# Nanobody design against a STAS/SEC14 domain-containing protein from Alteromonadales

Target sequence: MNAHGDFSLLWDGDLLIVKTFGPFNEIGLKITISKIRESILRKDLKSWRKMEVWDEETLGSPDVVSTGEAVAKWYKDNGCYASAIIVCNSLQEQLVDNIISNNTKSFRNQEAAMNWLNLQNT

Starting nanobody (numbered sequentially along the chain): QVQLQESGGGSVQPGGSLTLSCAASGYGYDREIAGWFRQAPGKENEGVAAIAIVKGTTTYADSVKGRFTISRDNAKDTVYLRMNSLKPEDTAIYYCASIFRSRVTGKLGLYWGQGTQVTVSS

None of these binders was made or assayed; all structures and binding effects are computed predictions.

## CDR2 and CDR3 contacts

Introduced into the starting binder, T59L/R101H was a large setback for predicted binding, leaving no reliable docked structure. In CDR2, Thr59 had packed against target Glu93 and hydrogen-bonded to Gln94; in CDR3, Arg101 had formed a salt bridge with target Glu69. Leucine lacks a hydroxyl and histidine is short and mostly uncharged, so either could have been responsible.

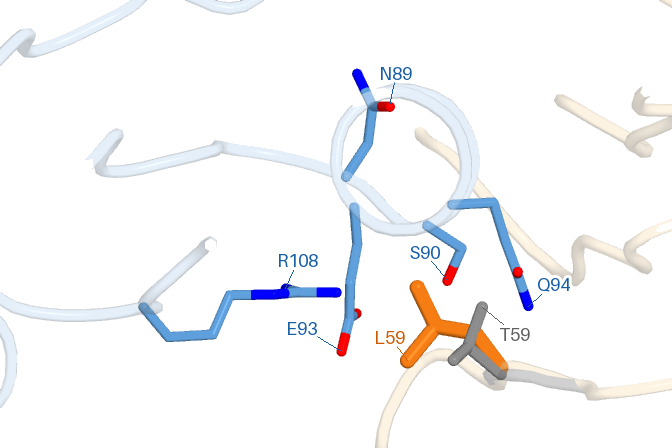
T59L overlaid on the earlier pose near target Ser90, Glu93 and Gln94, with the old side chain gray, the new one orange and target residues blue. Only one of the repeated predictions is pictured each time, with dashes for its possible hydrogen bonds; the text goes by what most predictions agree on, which may be fewer bonds.

With I99P, predicted target engagement fell far below that of the current lead, still the starting design. The binder's Ile99, in CDR3, had rested on a hydrophobic patch of target Val65, Leu91 and Leu95. Proline probably shortened that reach and distorted the backbone, but no pose was dependable.

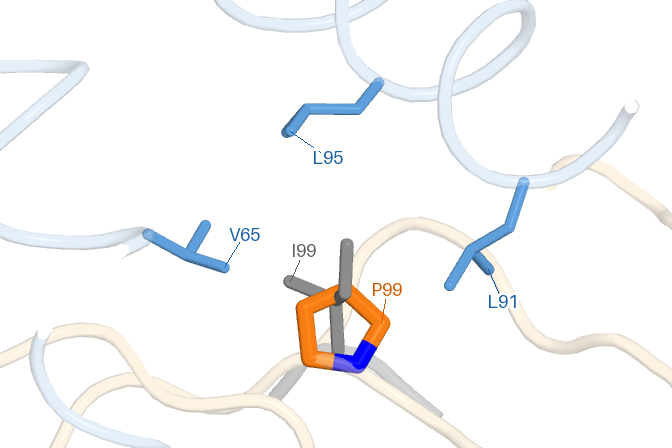
I99P overlaid on the earlier pose beside target Val65, Leu91 and Leu95.

I99S/G109R was, in short, predicted to be much worse, and its placement was uncertain. Small, polar serine would cover the same patch poorly, while arginine added bulk and charge where CDR3's Gly109 had only grazed target Pro62. Their effects could not be separated.

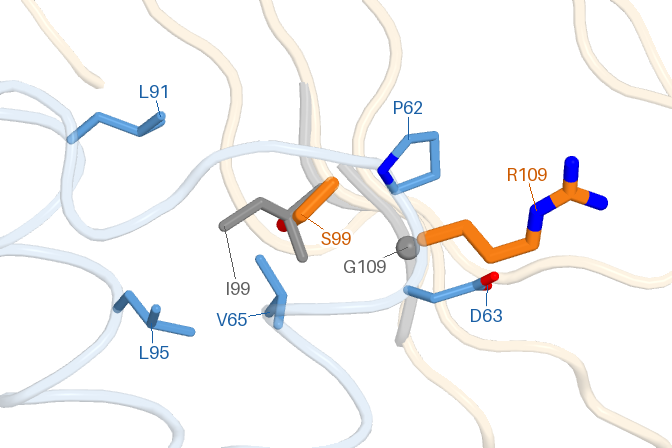
I99S/G109R overlaid on the earlier pose near target Pro62, Val65, Leu91 and Leu95.

The complex bearing L110F was predicted to be looser than with the current lead. In CDR3, Leu110 had packed against target Leu59 and Val65 and shared a backbone hydrogen bond with Pro62. Phenylalanine kept the packing and reached target Leu91 but lost the bond, suggesting that the ring fitted awkwardly.

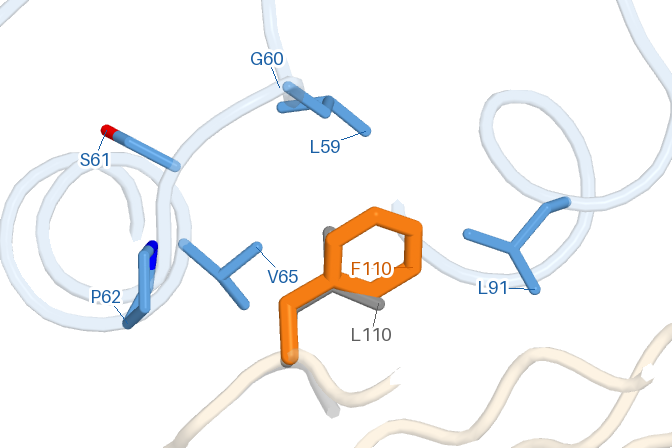
L110F among target Leu59, Pro62, Val65 and Leu91.

Benchmarked against the current lead, A97L/G109A ranked far lower for predicted binding and did not dock convincingly. CDR3's Ala97 and Gly109 had only brushed target Leu91 and Pro62, respectively. Both changes added bulk, so crowding was a possible cause.

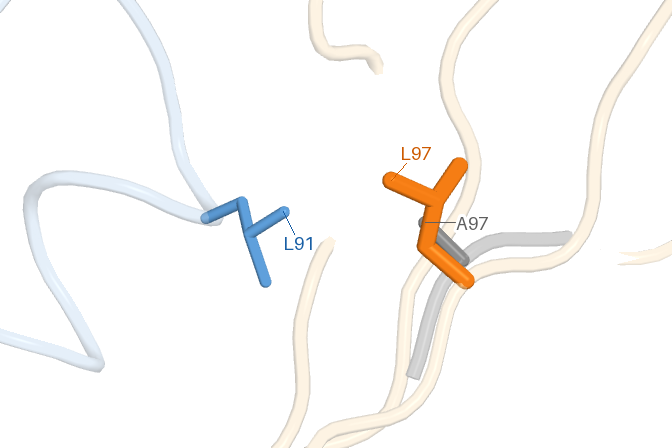
A97L beside target Leu91.

T57S/G109A improved predicted binding and became the current lead. In CDR2, Ser57 kept threonine's backbone hydrogen bond to target Gln94 and added another to that residue, while Ala109 lightly touched target Val65. The binder lost backbone bonds from Ala50 to target Gln94 and from Leu110 to target Pro62. Neither change could be credited alone, but alanine's acceptance here pointed to Leu97 as the previous variant's problem.

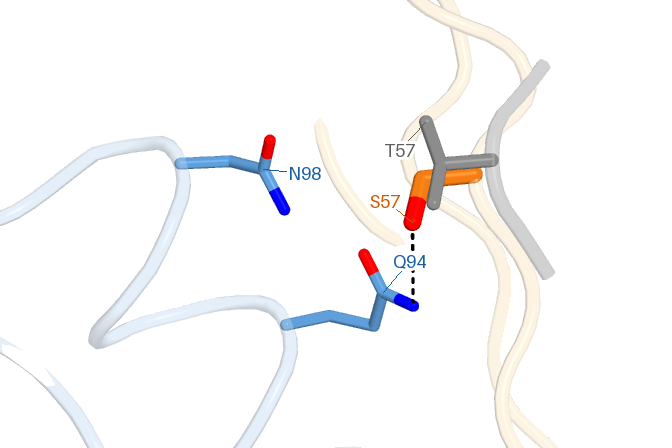
T57S beside target Gln94 and Asn98.

T59G raised predicted engagement above the current lead and was carried forward. Thr59 had hydrogen-bonded to target Gln94 and the Ser90 backbone and packed against Glu93; glycine only skimmed them. Binder Ser57 lost its backbone bond to target Gln94, but Ala50 gained packing on target Leu91. Removing the side chain may have let CDR2 settle closer to this helix.

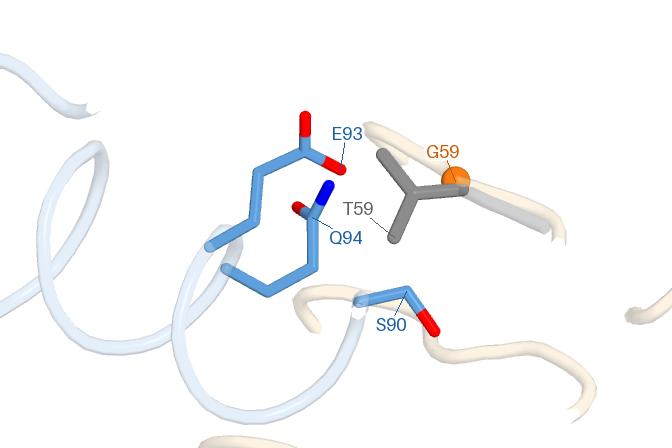
T59G beside target Ser90, Glu93 and Gln94.

## CDR1 and CDR2 around target Leu91 and Gln94

The predicted verdict on G35L/S57P/T58S was much worse. CDR1's Gly35 had grazed target Leu91, whereas leucine packed against Leu95. Proline removed Ser57's hydrogen bond to target Gln94, and position 58 stayed marginal. The binder shifted: Ile33 left target Leu91 and Gln94, and framework Phe37 met target Ser61, Pro62 and Val65. Added bulk or a stiffened CDR2 could have displaced it.

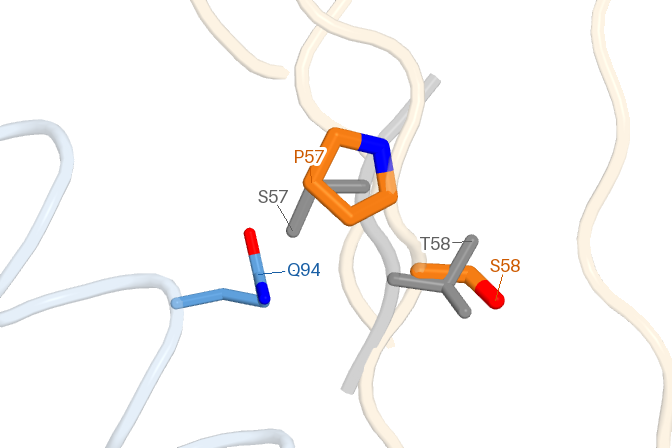
S57P and T58S near target Gln94, with the old binder overlaid on the new pose.

G28D/A34Q/I51M gave a complex predicted to be tighter, and became the current lead. In CDR1, position 28 had no stable target contact before or after, and Gln34 lost alanine's faint touch on target Leu91. CDR2's Met51, like isoleucine, only brushed target Gln94. These contacts did not explain the gain.

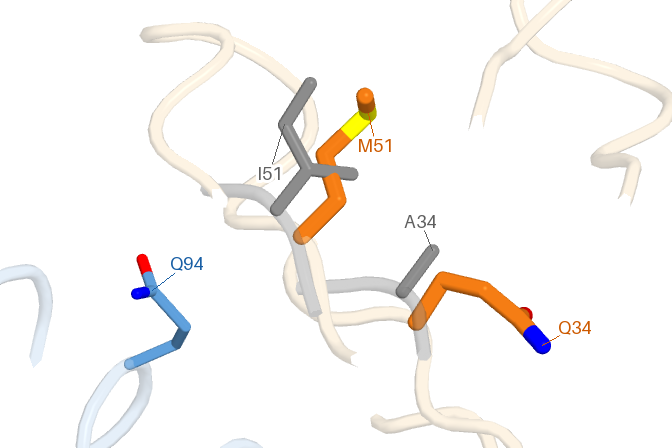
I51M and A34Q, with target Gln94.

## The periphery and the CDR2 contact with Gln94

Compared with the current lead, Y29S ranked about equally for predicted binding and was not kept. Neither residue at this CDR1 position made lasting contact with the target, so the aromatic ring seemed dispensable.

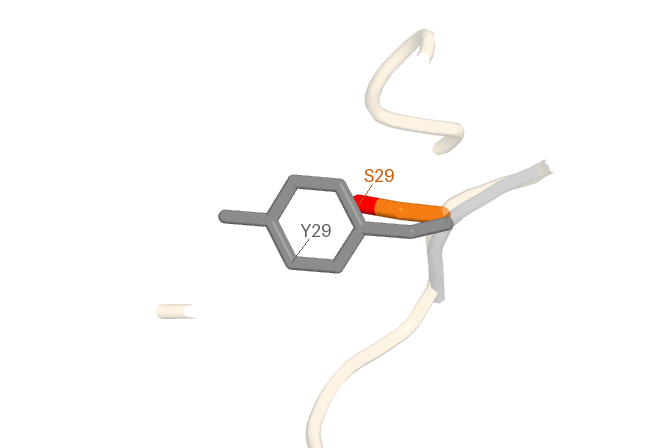
Y29S, with no target residue close enough to draw.

Introducing V54A/S57T/A109S set predicted binding back. CDR2's position 54 remained out of steady contact, and Ser109, like alanine, grazed target Pro62. Thr57 hydrogen-bonded to target Asn98 as well as Gln94, and binder Ile99 gained packing on target Leu91. The added contacts left the decline unexplained.

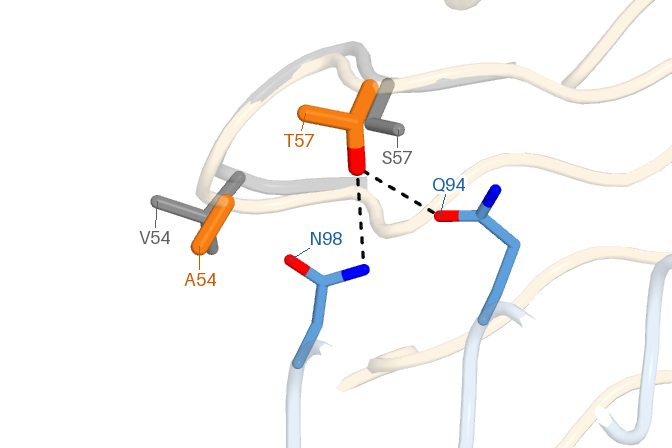
S57T and V54A, with target Gln94 and Asn98.

G106S left predicted engagement comparable to the current lead and was not adopted. Glycine and serine at this CDR3 position both made only glancing contact with target Glu69, so the hydroxyl apparently added little.

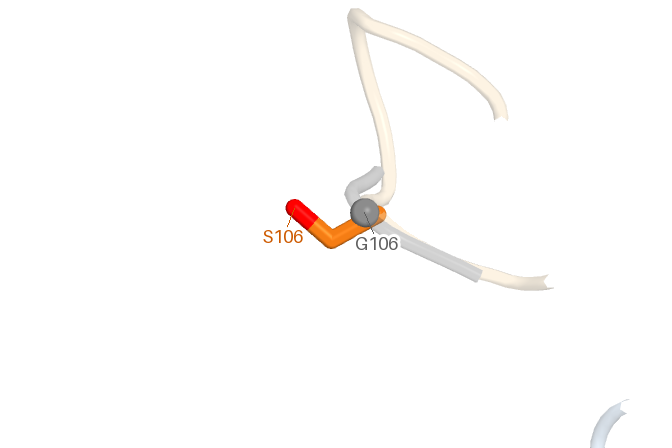
G106S, with no target residue near enough to show.

## CDR3, the hydrophobic patch and the loop edges

I99L was, simply put, much worse in the prediction. Leucine packed against target Val65 and Leu95 as isoleucine had, and binder Lys107 gained packing on target Ser66. However, the binder lost Ile33's packing on target Leu91, Leu108's on Glu69, and Tyr60's backbone bond to Ser90. Isoleucine's β-branched shape probably helped seat the wider interface, which hydrophobicity alone could not do.

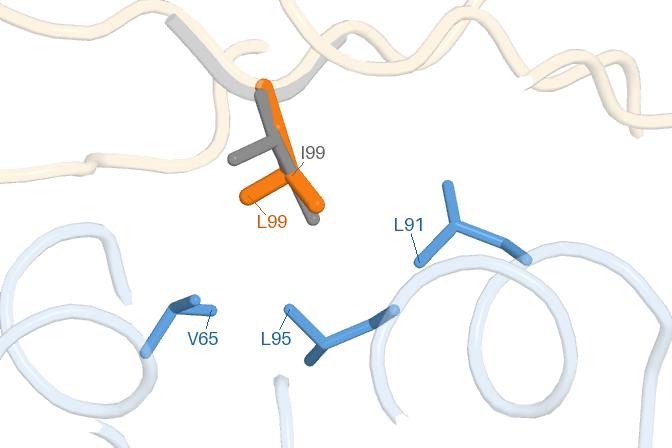
I99L against target Val65, Leu91 and Leu95.

The L108H/L110H complex was predicted to be far looser than the current lead's, with no trustworthy pose. Binder Leu108 had packed against target Val65 and Glu69, while Leu110 by now only skirted target Leu59, Pro62, Val65 and Leu91. Polar rings likely suited this largely nonpolar surface poorly.

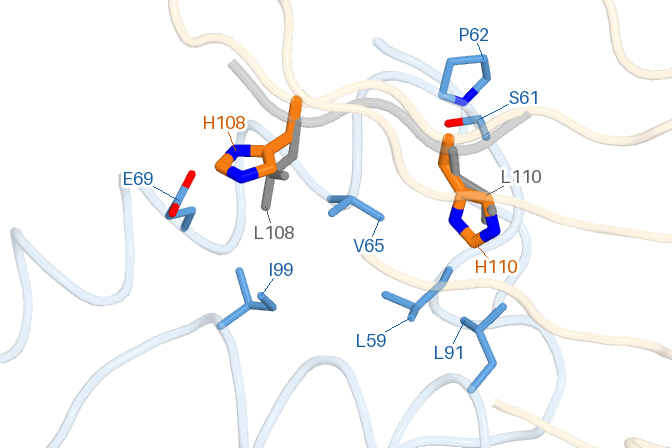
L108H/L110H overlaid on the earlier pose near target Leu59, Pro62, Val65, Glu69 and Leu91.

Set against the current lead, Y29S/V54A ranked about level for predicted binding and was not retained. Neither position contacted the target steadily before or after, which made V54A an unlikely cause of the earlier V54A/S57T/A109S setback.

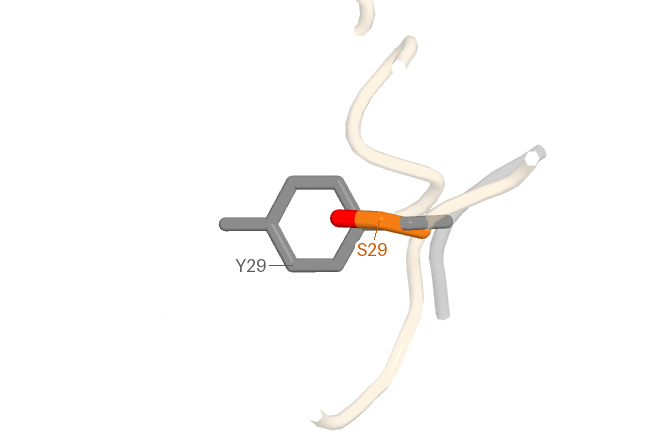
Y29S, shown without any nearby target residue.

On its own, L110H was a large setback for predicted binding. Replacing leucine's light contacts, histidine packed against target Pro62 and Asp63 and hydrogen-bonded to Asp63 and Ser66. The pose shifted, with binder Phe37 moving from target Asn89 to Gly60, Ser61 and Pro62, and Ile33 leaving target Leu91. The new polar bonds seemingly came at the expense of central packing.

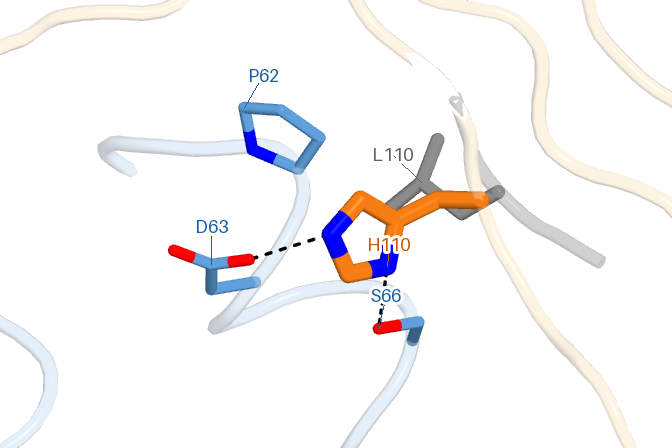
L110H near target Pro62, Asp63 and Ser66, with the old binder overlaid on the new pose.

With S57T alone, predicted engagement was comparable to the current lead, and serine was kept. Both residues hydrogen-bonded to target Gln94, and threonine's extra bond to Asn98 brought no clear benefit. By inference, position 109 probably mattered more than 57 in both the T57S/G109A gain and the V54A/S57T/A109S loss, though it was never changed alone.

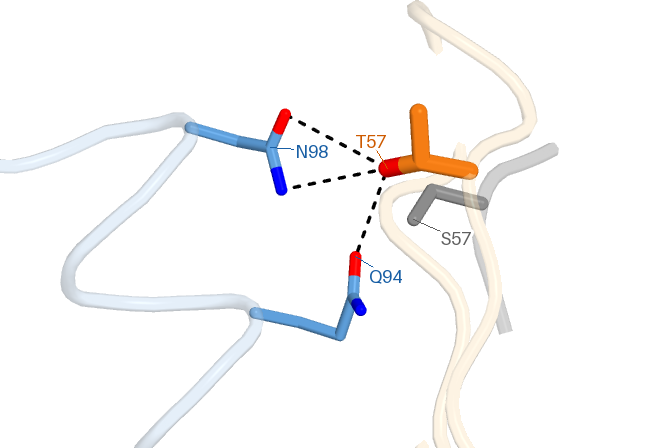
S57T beside target Gln94 and Asn98.

## The whole interface

The best design carried G28D/A34Q/I51M/T57S/T59G/G109A. It was predicted to bind far better than the start, with a confidently modelled interface.

Final sequence: QVQLQESGGGSVQPGGSLTLSCAASGYDYDREIQGWFRQAPGKENEGVAAMAIVKGSTGYADSVKGRFTISRDNAKDTVYLRMNSLKPEDTAIYYCASIFRSRVTGKLALYWGQGTQVTVSS

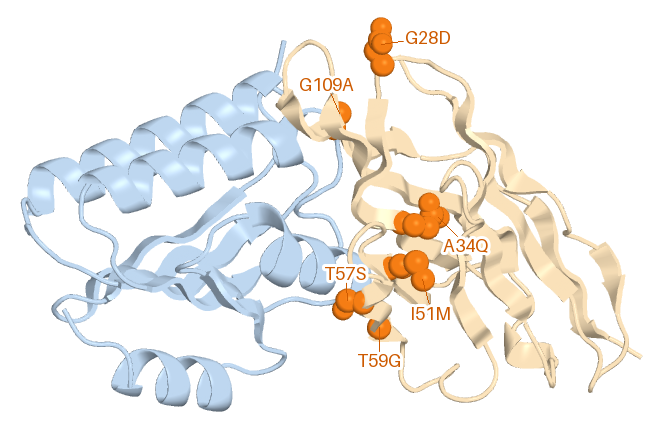
The final complex, with the target pale blue, the binder pale orange and side chains that differ from the start as orange spheres.

The predictions favored close nonpolar packing on target Val65, Leu91, Leu95 and Ile99, supplied by binder Ile33, Phe37, Ala50, Ile99 and Leu108. Shape mattered: even leucine could not replace isoleucine at binder position 99. Leucine was preferred at 110 despite its light contact, and alanine appeared to suit 109.

Along the target helix from Ser90 to Asn98, they favored small CDR2 residues: serine or threonine at 57 to bond with target Gln94, and glycine at 59, whose backbone joined Tyr60's in bonding to target Ser90. Binder Arg101 kept its salt bridge with target Glu69, although its contribution was never isolated. Binder positions 29, 54 and 106 tolerated the small residues tried.

The predictions argued against proline at binder position 99, rings at 110 and, less certainly, bulk at 35, 97 or 109. Extra contacts did not pay when the hold on target Leu91 was lost.